Researcher: An arginine stands out among the threonines and valines on the strands of this site. The target is small ribosomal subunit protein uS17 from unclassified Candidatus Saccharibacteria, and the binder is a nanobody.

The target sequence is: MARTMTGVVSSARGNKTIVVTVATRKTHPLYKKQYTFSKKFMAHDESNEANQGDTVVIAETRPLSARKRFILRDIVERAGVEHKGAADEAILEKPAESEESAE

The starting nanobody is: QVQLVESGGGLVQPGGSLRLSCAASRSLDDMLYVGWYRQAPGKERESVASHIIGEPPNYADSVKGRFTISRDNAKNTVYLQMNSLKPEDTAVYYCTTLEIGRRRNSWGQGTQVTVSS

A model of the two together, with the target as the first chain:
Amino acid sequence: MARTMTGVVSSARGNKTIVVTVATRKTHPLYKKQYTFSKKFMAHDESNEANQGDTVVIAETRPLSARKRFILRDIVERAGVEHKGAADEAILEKPAESEESAE
Amino acid sequence: QVQLVESGGGLVQPGGSLRLSCAASRSLDDMLYVGWYRQAPGKERESVASHIIGEPPNYADSVKGRFTISRDNAKNTVYLQMNSLKPEDTAVYYCTTLEIGRRRNSWGQGTQVTVSS
């Protein structure tokens, strides 16, 4: 299927747009020392449901804009109850107790 | 899966300070994300402080200027320095991480912080 990546939402300030930080481990070919490389990706969040700190899966899609080439696929773990723009926003009552995870 | 053990909680008077520790069983260099949550009785769990690799720390508005997240990579330990504590900071504090390559966070068992006059 489409290429997917797991990362953490580093910004959810945009309307229907999140910034997700994804990291990979790399091994230096000569010294065999591992190091971490991270990169930020813009992803579409149609329902504005992801918040900063959430662990998410994003999937590659057709470019939605010059820099937005990913879409929010799944919120795997919520960081907490922090919503852009609303200090007293109600809790999302329906976090996915989704059966899409194999359990 | 990485194991996380919190310590440093306790009873403190308003205006006091505590330093929480979260010892990890694996290198913090392998963690995309480390964070502190808290949950008070009758309230939802909320993020307190977080650190995504390559980013500055992020804090909840209610704790900015009072709490500082830090880390000691040699000891594989994440800290939360809590200053100017208030009764509303009373909660169980949890450490969490997301290891690179994993889809789910690891969580500690939590440590109780009670701020009472």

How do they meet?

Modeller: That arginine is the target's Arg25, which forms a salt bridge with binder Asp30, numbering sequentially along each chain. Binder Ile100 lies across target Ala23, Thr24, Arg25 and Thr36, while binder Ile52 covers target Val8, Ser10 and Thr21. All structures and binding effects here are computed estimates, and only experiments could confirm them.

Researcher: Each round edits the best design so far, the incumbent. What does lysine in place of Arg103, in CDR3, do?

Modeller: Predicted binding is essentially unchanged, so the incumbent stays. The arginine only grazes target Thr6, Thr55, Val57 and Val76. Lysine keeps the charge and settles against Thr6, but the binder moves and its Trp107 no longer rests on target Glu77.

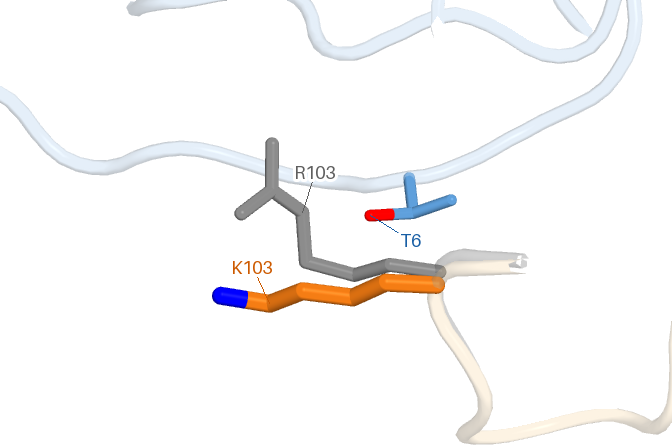
Lysine in place of Arg103 near target Thr6, with the old side chain gray, the new one orange and the target blue. These views use one predicted model apiece and draw its polar contacts as dashes; the description keeps to bonds found in a majority of the models.

Researcher: What about tyrosine in place of Asn58 in CDR2, with arginine in place of Leu98 in CDR3?

Modeller: The calculation has no real preference, and neither edit is kept. Tyr58 touches target Gln52 as asparagine does, and Arg98 adds a hydrogen bond to leucine's contact with target Thr55. The binder repositions, gaining a salt bridge from its Arg45 to target Glu82 but losing the hydrogen bonds of its Asn105 and Trp107. Gains and losses may cancel.

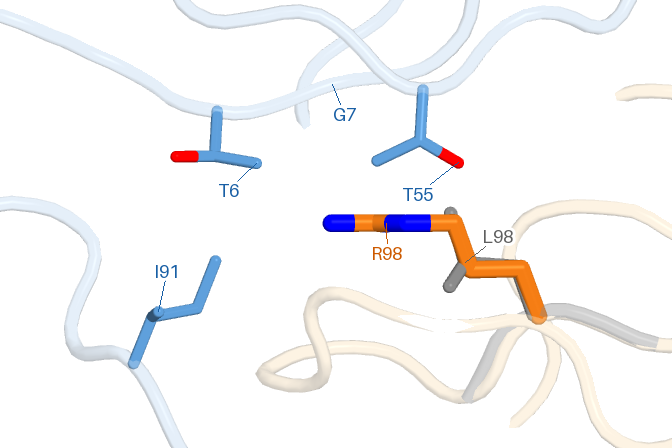
Arginine in place of Leu98, with target Thr6, Gly7 and Thr55.

Researcher: And glutamate in place of Ile53, in CDR2?

Modeller: It is strongly disfavored by the calculation. Isoleucine leans on target Thr36, whereas the variant cannot be placed reliably. A carboxylate probably pays to shed water there without a positive partner to compensate.

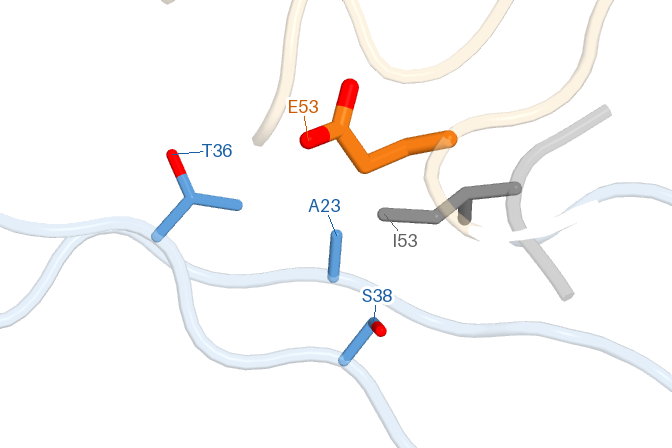
Glutamate in place of Ile53, with target Ala23, Thr36 and Ser38.

Researcher: How about serine in place of Ile53, together with serine in place of Arg103?

Modeller: That variant is predicted to bind more weakly and is dropped. Its position on the target is uncertain. Losing isoleucine's nonpolar contact with target Thr36 seems likelier to matter than losing arginine's glancing ones, but the edits come together.

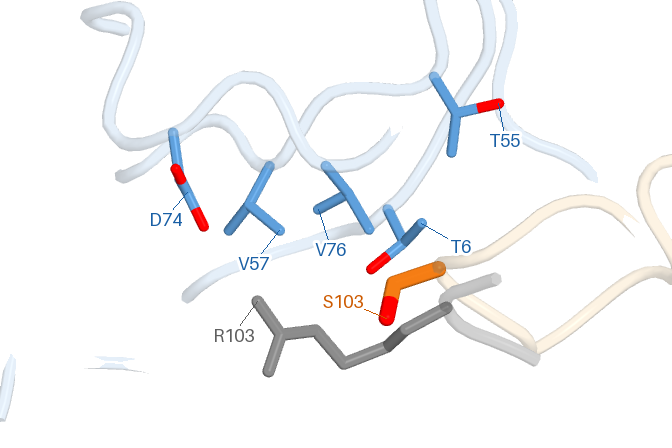
Serine in place of Arg103, with target Thr6, Thr55, Val57 and Val76.

Researcher: What happens with valine in place of Asn105, in CDR3?

Modeller: The calculation disfavors it. Asparagine hydrogen-bonds to target Thr55 and lies against Glu77. Valine's side chain cannot make that bond, which may be why no dependable binding arrangement emerges.

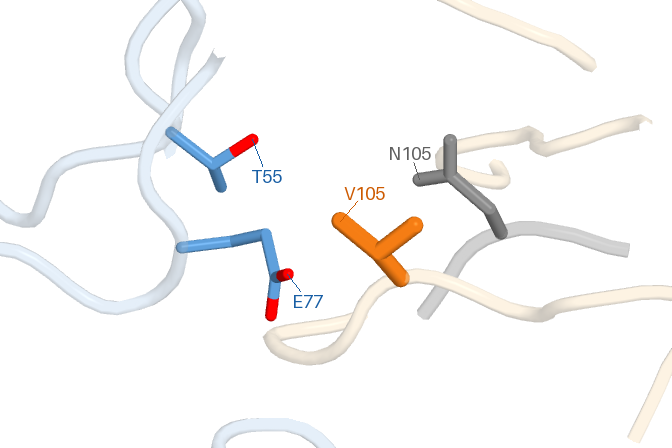
Valine in place of Asn105, with target Thr55 and Glu77.

Researcher: Take aspartate in place of Ser50 in CDR2, plus leucine in place of Arg104 in CDR3.

Modeller: Much weaker binding is predicted, so the incumbent stands. Ser50 just brushes target Gln52, while Arg104 lies along target Val76 and hydrogen-bonds to its backbone. The variant has no reliable placement. Leucine gives up that bond and aspartate brings a charge to the interface, and either could be responsible.

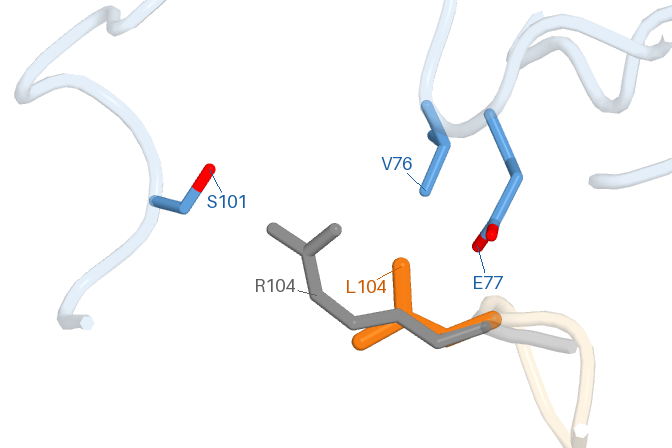
Leucine in place of Arg104, with target Val76 and Glu77.

Researcher: What of glycine in place of Arg102, in CDR3?

Modeller: The calculation is indifferent, and the edit is not kept. Both residues only skim target Thr6, so the arginine side chain seems dispensable. Binder Ile53 loses contact with target Thr36, and binder Ile100 with target Arg25, at no evident cost.

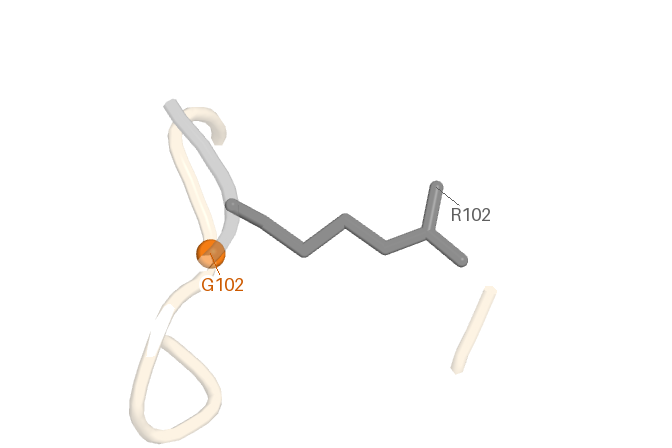
Glycine in place of Arg102, with no target residue near enough to draw.

Researcher: And glycine in place of Asp30, in CDR1?

Modeller: Predicted binding stays about level, and the incumbent remains. The salt bridge to target Arg25 dwindles to a faint touch, and binder Glu44 approaches the like-charged target Glu82. The bridge apparently contributes little, as is common where water competes for both charges.

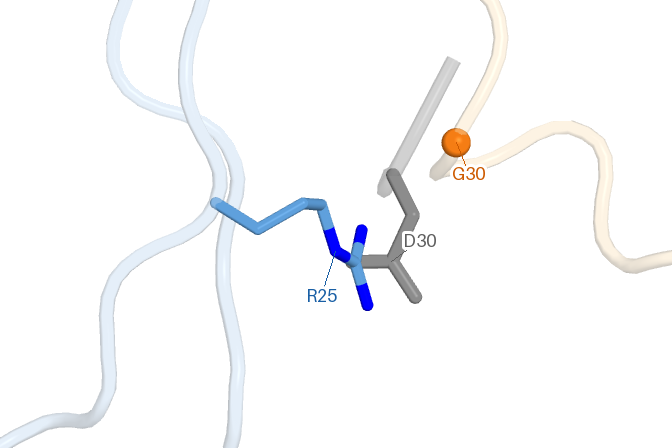
Glycine in place of Asp30, with target Arg25.

Researcher: How does proline in place of Arg102 fare?

Modeller: It is heavily disfavored by the calculation. Arginine's slight contact with target Thr6 gives way to a complex too uncertain to interpret. Since glycine is tolerated, the likely trouble is proline's ring, which restricts the backbone and could distort CDR3.

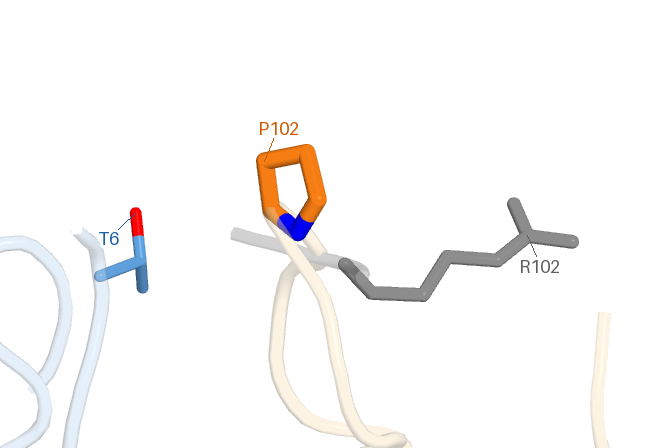
Proline in place of Arg102, with target Thr6.

Researcher: What about glycine in place of Ile52 and glutamate in place of Asn58, both in CDR2?

Modeller: This design is predicted to bind far more weakly and is discarded. It finds no convincing position. Glycine removes the side chain covering target Val8, Ser10 and Thr21, a plausible cause, though the new charge where asparagine meets target Gln52 may contribute.

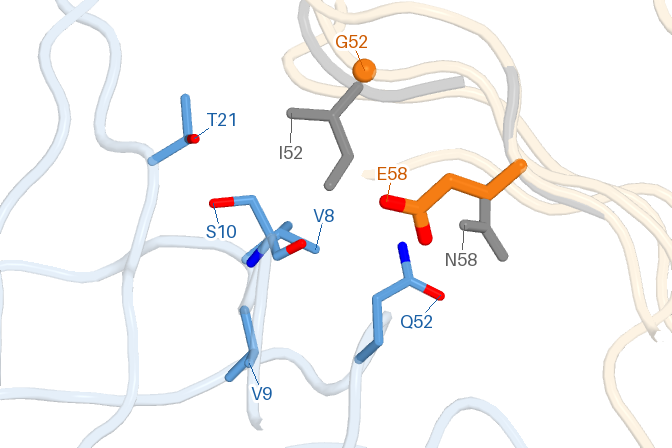
Glycine in place of Ile52 and glutamate in place of Asn58, with target Val8, Ser10, Thr21 and Gln52.

Researcher: Consider asparagine in place of Asp29 in CDR1, with glycine in place of Arg103.

Modeller: The prediction hardly moves, so neither is adopted. Residue 29 hydrogen-bonds to target Thr36 through its backbone, which asparagine does just as well. Gly103, like arginine, only grazes the target around Thr6. New contacts from binder Leu32 to target Ala23 and binder Asn58 to target Gln52 bring no net gain.

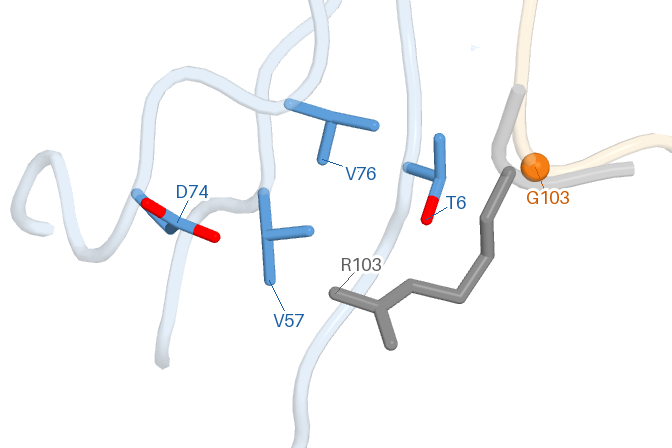
Glycine in place of Arg103, with target Thr6, Val57 and Val76.

Researcher: What comes of valine in place of Ile53 and tyrosine in place of Gly54, in CDR2?

Modeller: The pair is favored by the calculation and becomes the incumbent. Valine touches target Thr36 more lightly than isoleucine does. Glycine has no lasting contact, but Tyr54 lies against Thr36 and hydrogen-bonds to its backbone, and binder Glu55 now also rests against target Lys40. A ring with a hydroxyl plausibly suits that exposed stretch of strand, though tyrosine's share is not isolated.

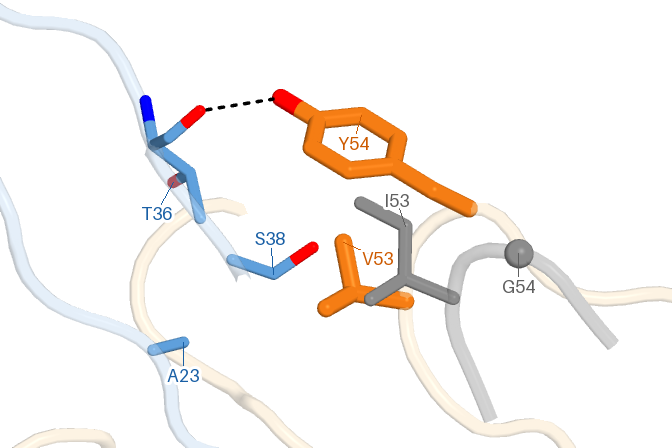
Valine in place of Ile53 and tyrosine in place of Gly54, with target Ala23, Thr36 and Ser38.

Researcher: And methionine in place of Leu32 in CDR1, with tyrosine in place of Asn58?

Modeller: Tighter binding is predicted, and both edits carry forward. Leucine touches target Gly7, Val8 and Ala23. As the binder resettles, methionine trades Gly7 for Thr21, while Tyr58 maintains the contact with target Gln52. A flexible nonpolar chain may fit this surface better, but tyrosine's broader face could also help.

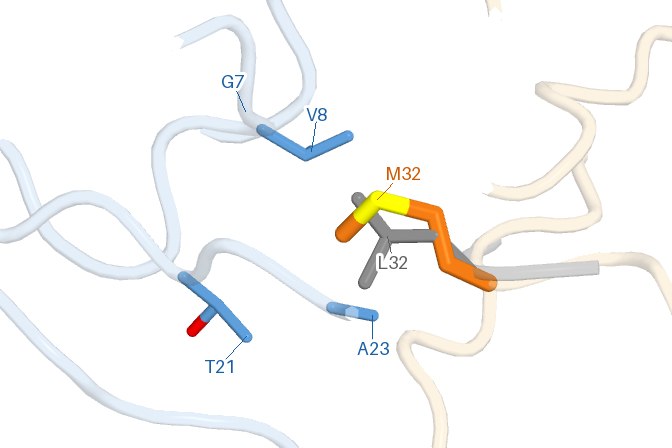
Methionine in place of Leu32, with target Gly7, Val8, Thr21 and Ala23.

Researcher: What does isoleucine in place of Met32 do?

Modeller: The calculation disfavors it, so methionine stays. Isoleucine keeps target Val8, Thr21 and Ala23 and adds Val22, and in the altered arrangement binder Asp29 regains its backbone bond to target Thr36. Those contacts do not explain the loss. Branching next to the backbone may fit poorly here.

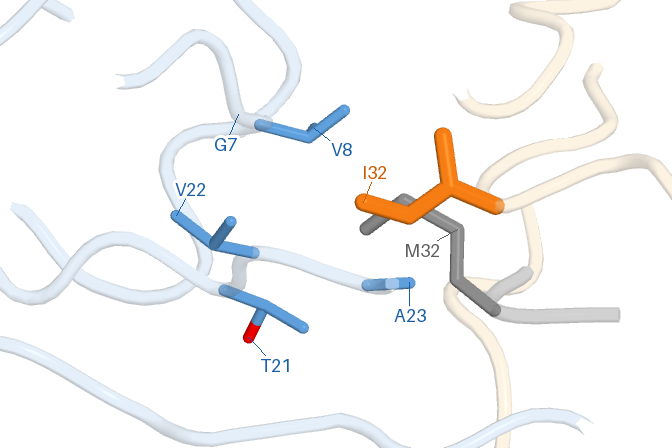
Isoleucine in place of Met32, with target Val8, Thr21, Val22 and Ala23.

Researcher: How about valine in place of Gly101, in CDR3?

Modeller: It is predicted to bind much more tightly and takes over as incumbent. Glycine makes no persistent contact, whereas valine nestles against target Arg25. Binder Arg103 gains a hydrogen bond to the backbone of target Ala23, although binder Met32 leaves target Val8 and Thr21. Valine probably covers the nonpolar stem of Arg25 and may also steady the loop.

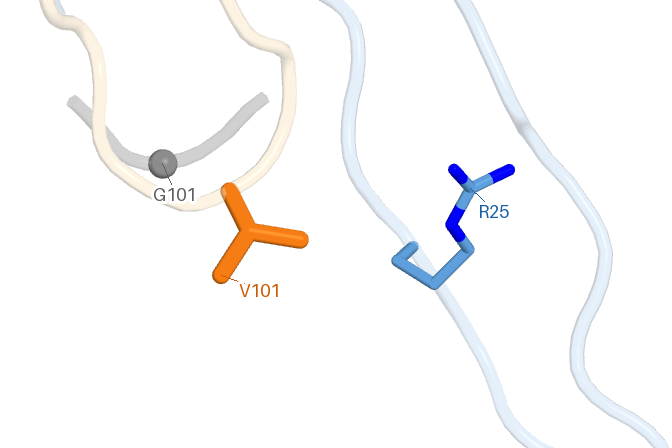
Valine in place of Gly101, with target Arg25.

Researcher: And isoleucine in place of Leu98?

Modeller: The calculation strongly disfavors it, and leucine stays. The side chain moves from target Thr55 to Val8. Binder Met32 picks up target Val8 and Val22, but binder Glu55 loses its salt bridge to target Lys40. Leucine and arginine both reach Thr55, so reach and shape may matter more here than hydrophobicity.

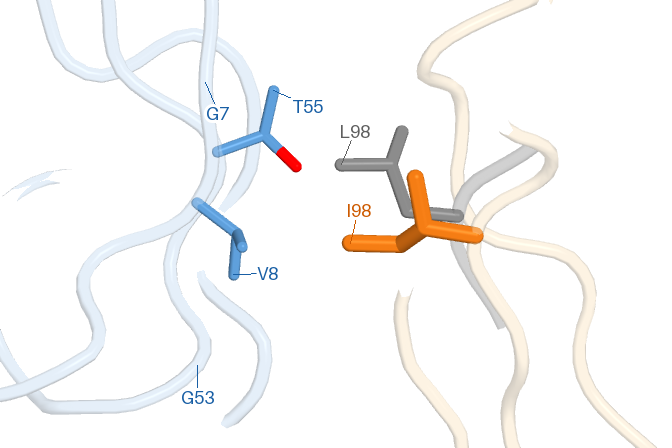
Isoleucine in place of Leu98, with target Val8, Gly53 and Thr55.

Researcher: What about leucine in place of Ile52, with threonine in place of Tyr54?

Modeller: That combination is predicted to bind more weakly, leaving the incumbent in place. Leucine still covers target Val8, Ser10 and Thr21. Threonine hydrogen-bonds to target Ser38 but gives up tyrosine's hold on Thr36, and binder Glu55 loses its hydrogen bond to target Thr21 and its close fit against Lys40. The missing ring is the likelier cause, though the edits are not separated.

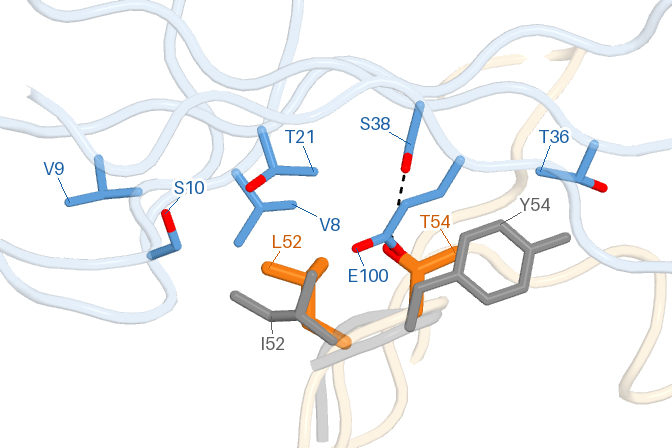
Leucine in place of Ile52 and threonine in place of Tyr54, with target Val8, Ser10, Thr21, Thr36 and Ser38.

Researcher: Which design is best overall?

Modeller: The one carrying Met32, Val53, Tyr54, Tyr58 and Val101. Its interface is modelled with confidence, and it is predicted to bind far more tightly than the start.

Its sequence is: QVQLVESGGGLVQPGGSLRLSCAASRSLDDMMYVGWYRQAPGKERESVASHIVYEPPYYADSVKGRFTISRDNAKNTVYLQMNSLKPEDTAVYYCTTLEIVRRRNSWGQGTQVTVSS

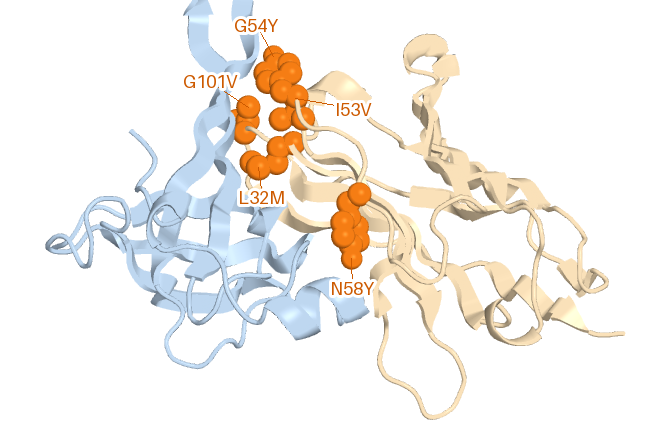
The final complex, with the target pale blue, the binder pale orange and side chains that differ from the start as orange spheres.

Researcher: So what does this target want from a binder?

Modeller: The predictions favor nonpolar cover over its strands: binder Ile100 and Val101 against target Arg25, Ile52 over target Val8, Ser10 and Thr21, Met32 at target Ala23, and Val53 beside Tyr54 at target Thr36. Position 98 seems to need a side chain that reaches target Thr55.

The favored design also pairs polar groups. Binder Asn105 bonds to target Thr55, Glu55 to target Lys40, Tyr58 to target Glu82, and Trp107 to target Glu77, while framework residues 44 to 47 hold the target loop from Arg78 to His83. The binder's side chains at 29, 30, 102 and 103 appear less important, at least in the starting design.

The calculation argues against glutamate at binder position 53, proline at 102, valine at 105 and isoleucine at 32 or 98. With less certainty, since those edits come in pairs, it also argues against removing the side chain at 52, the ring at 54 or the arginine at 104.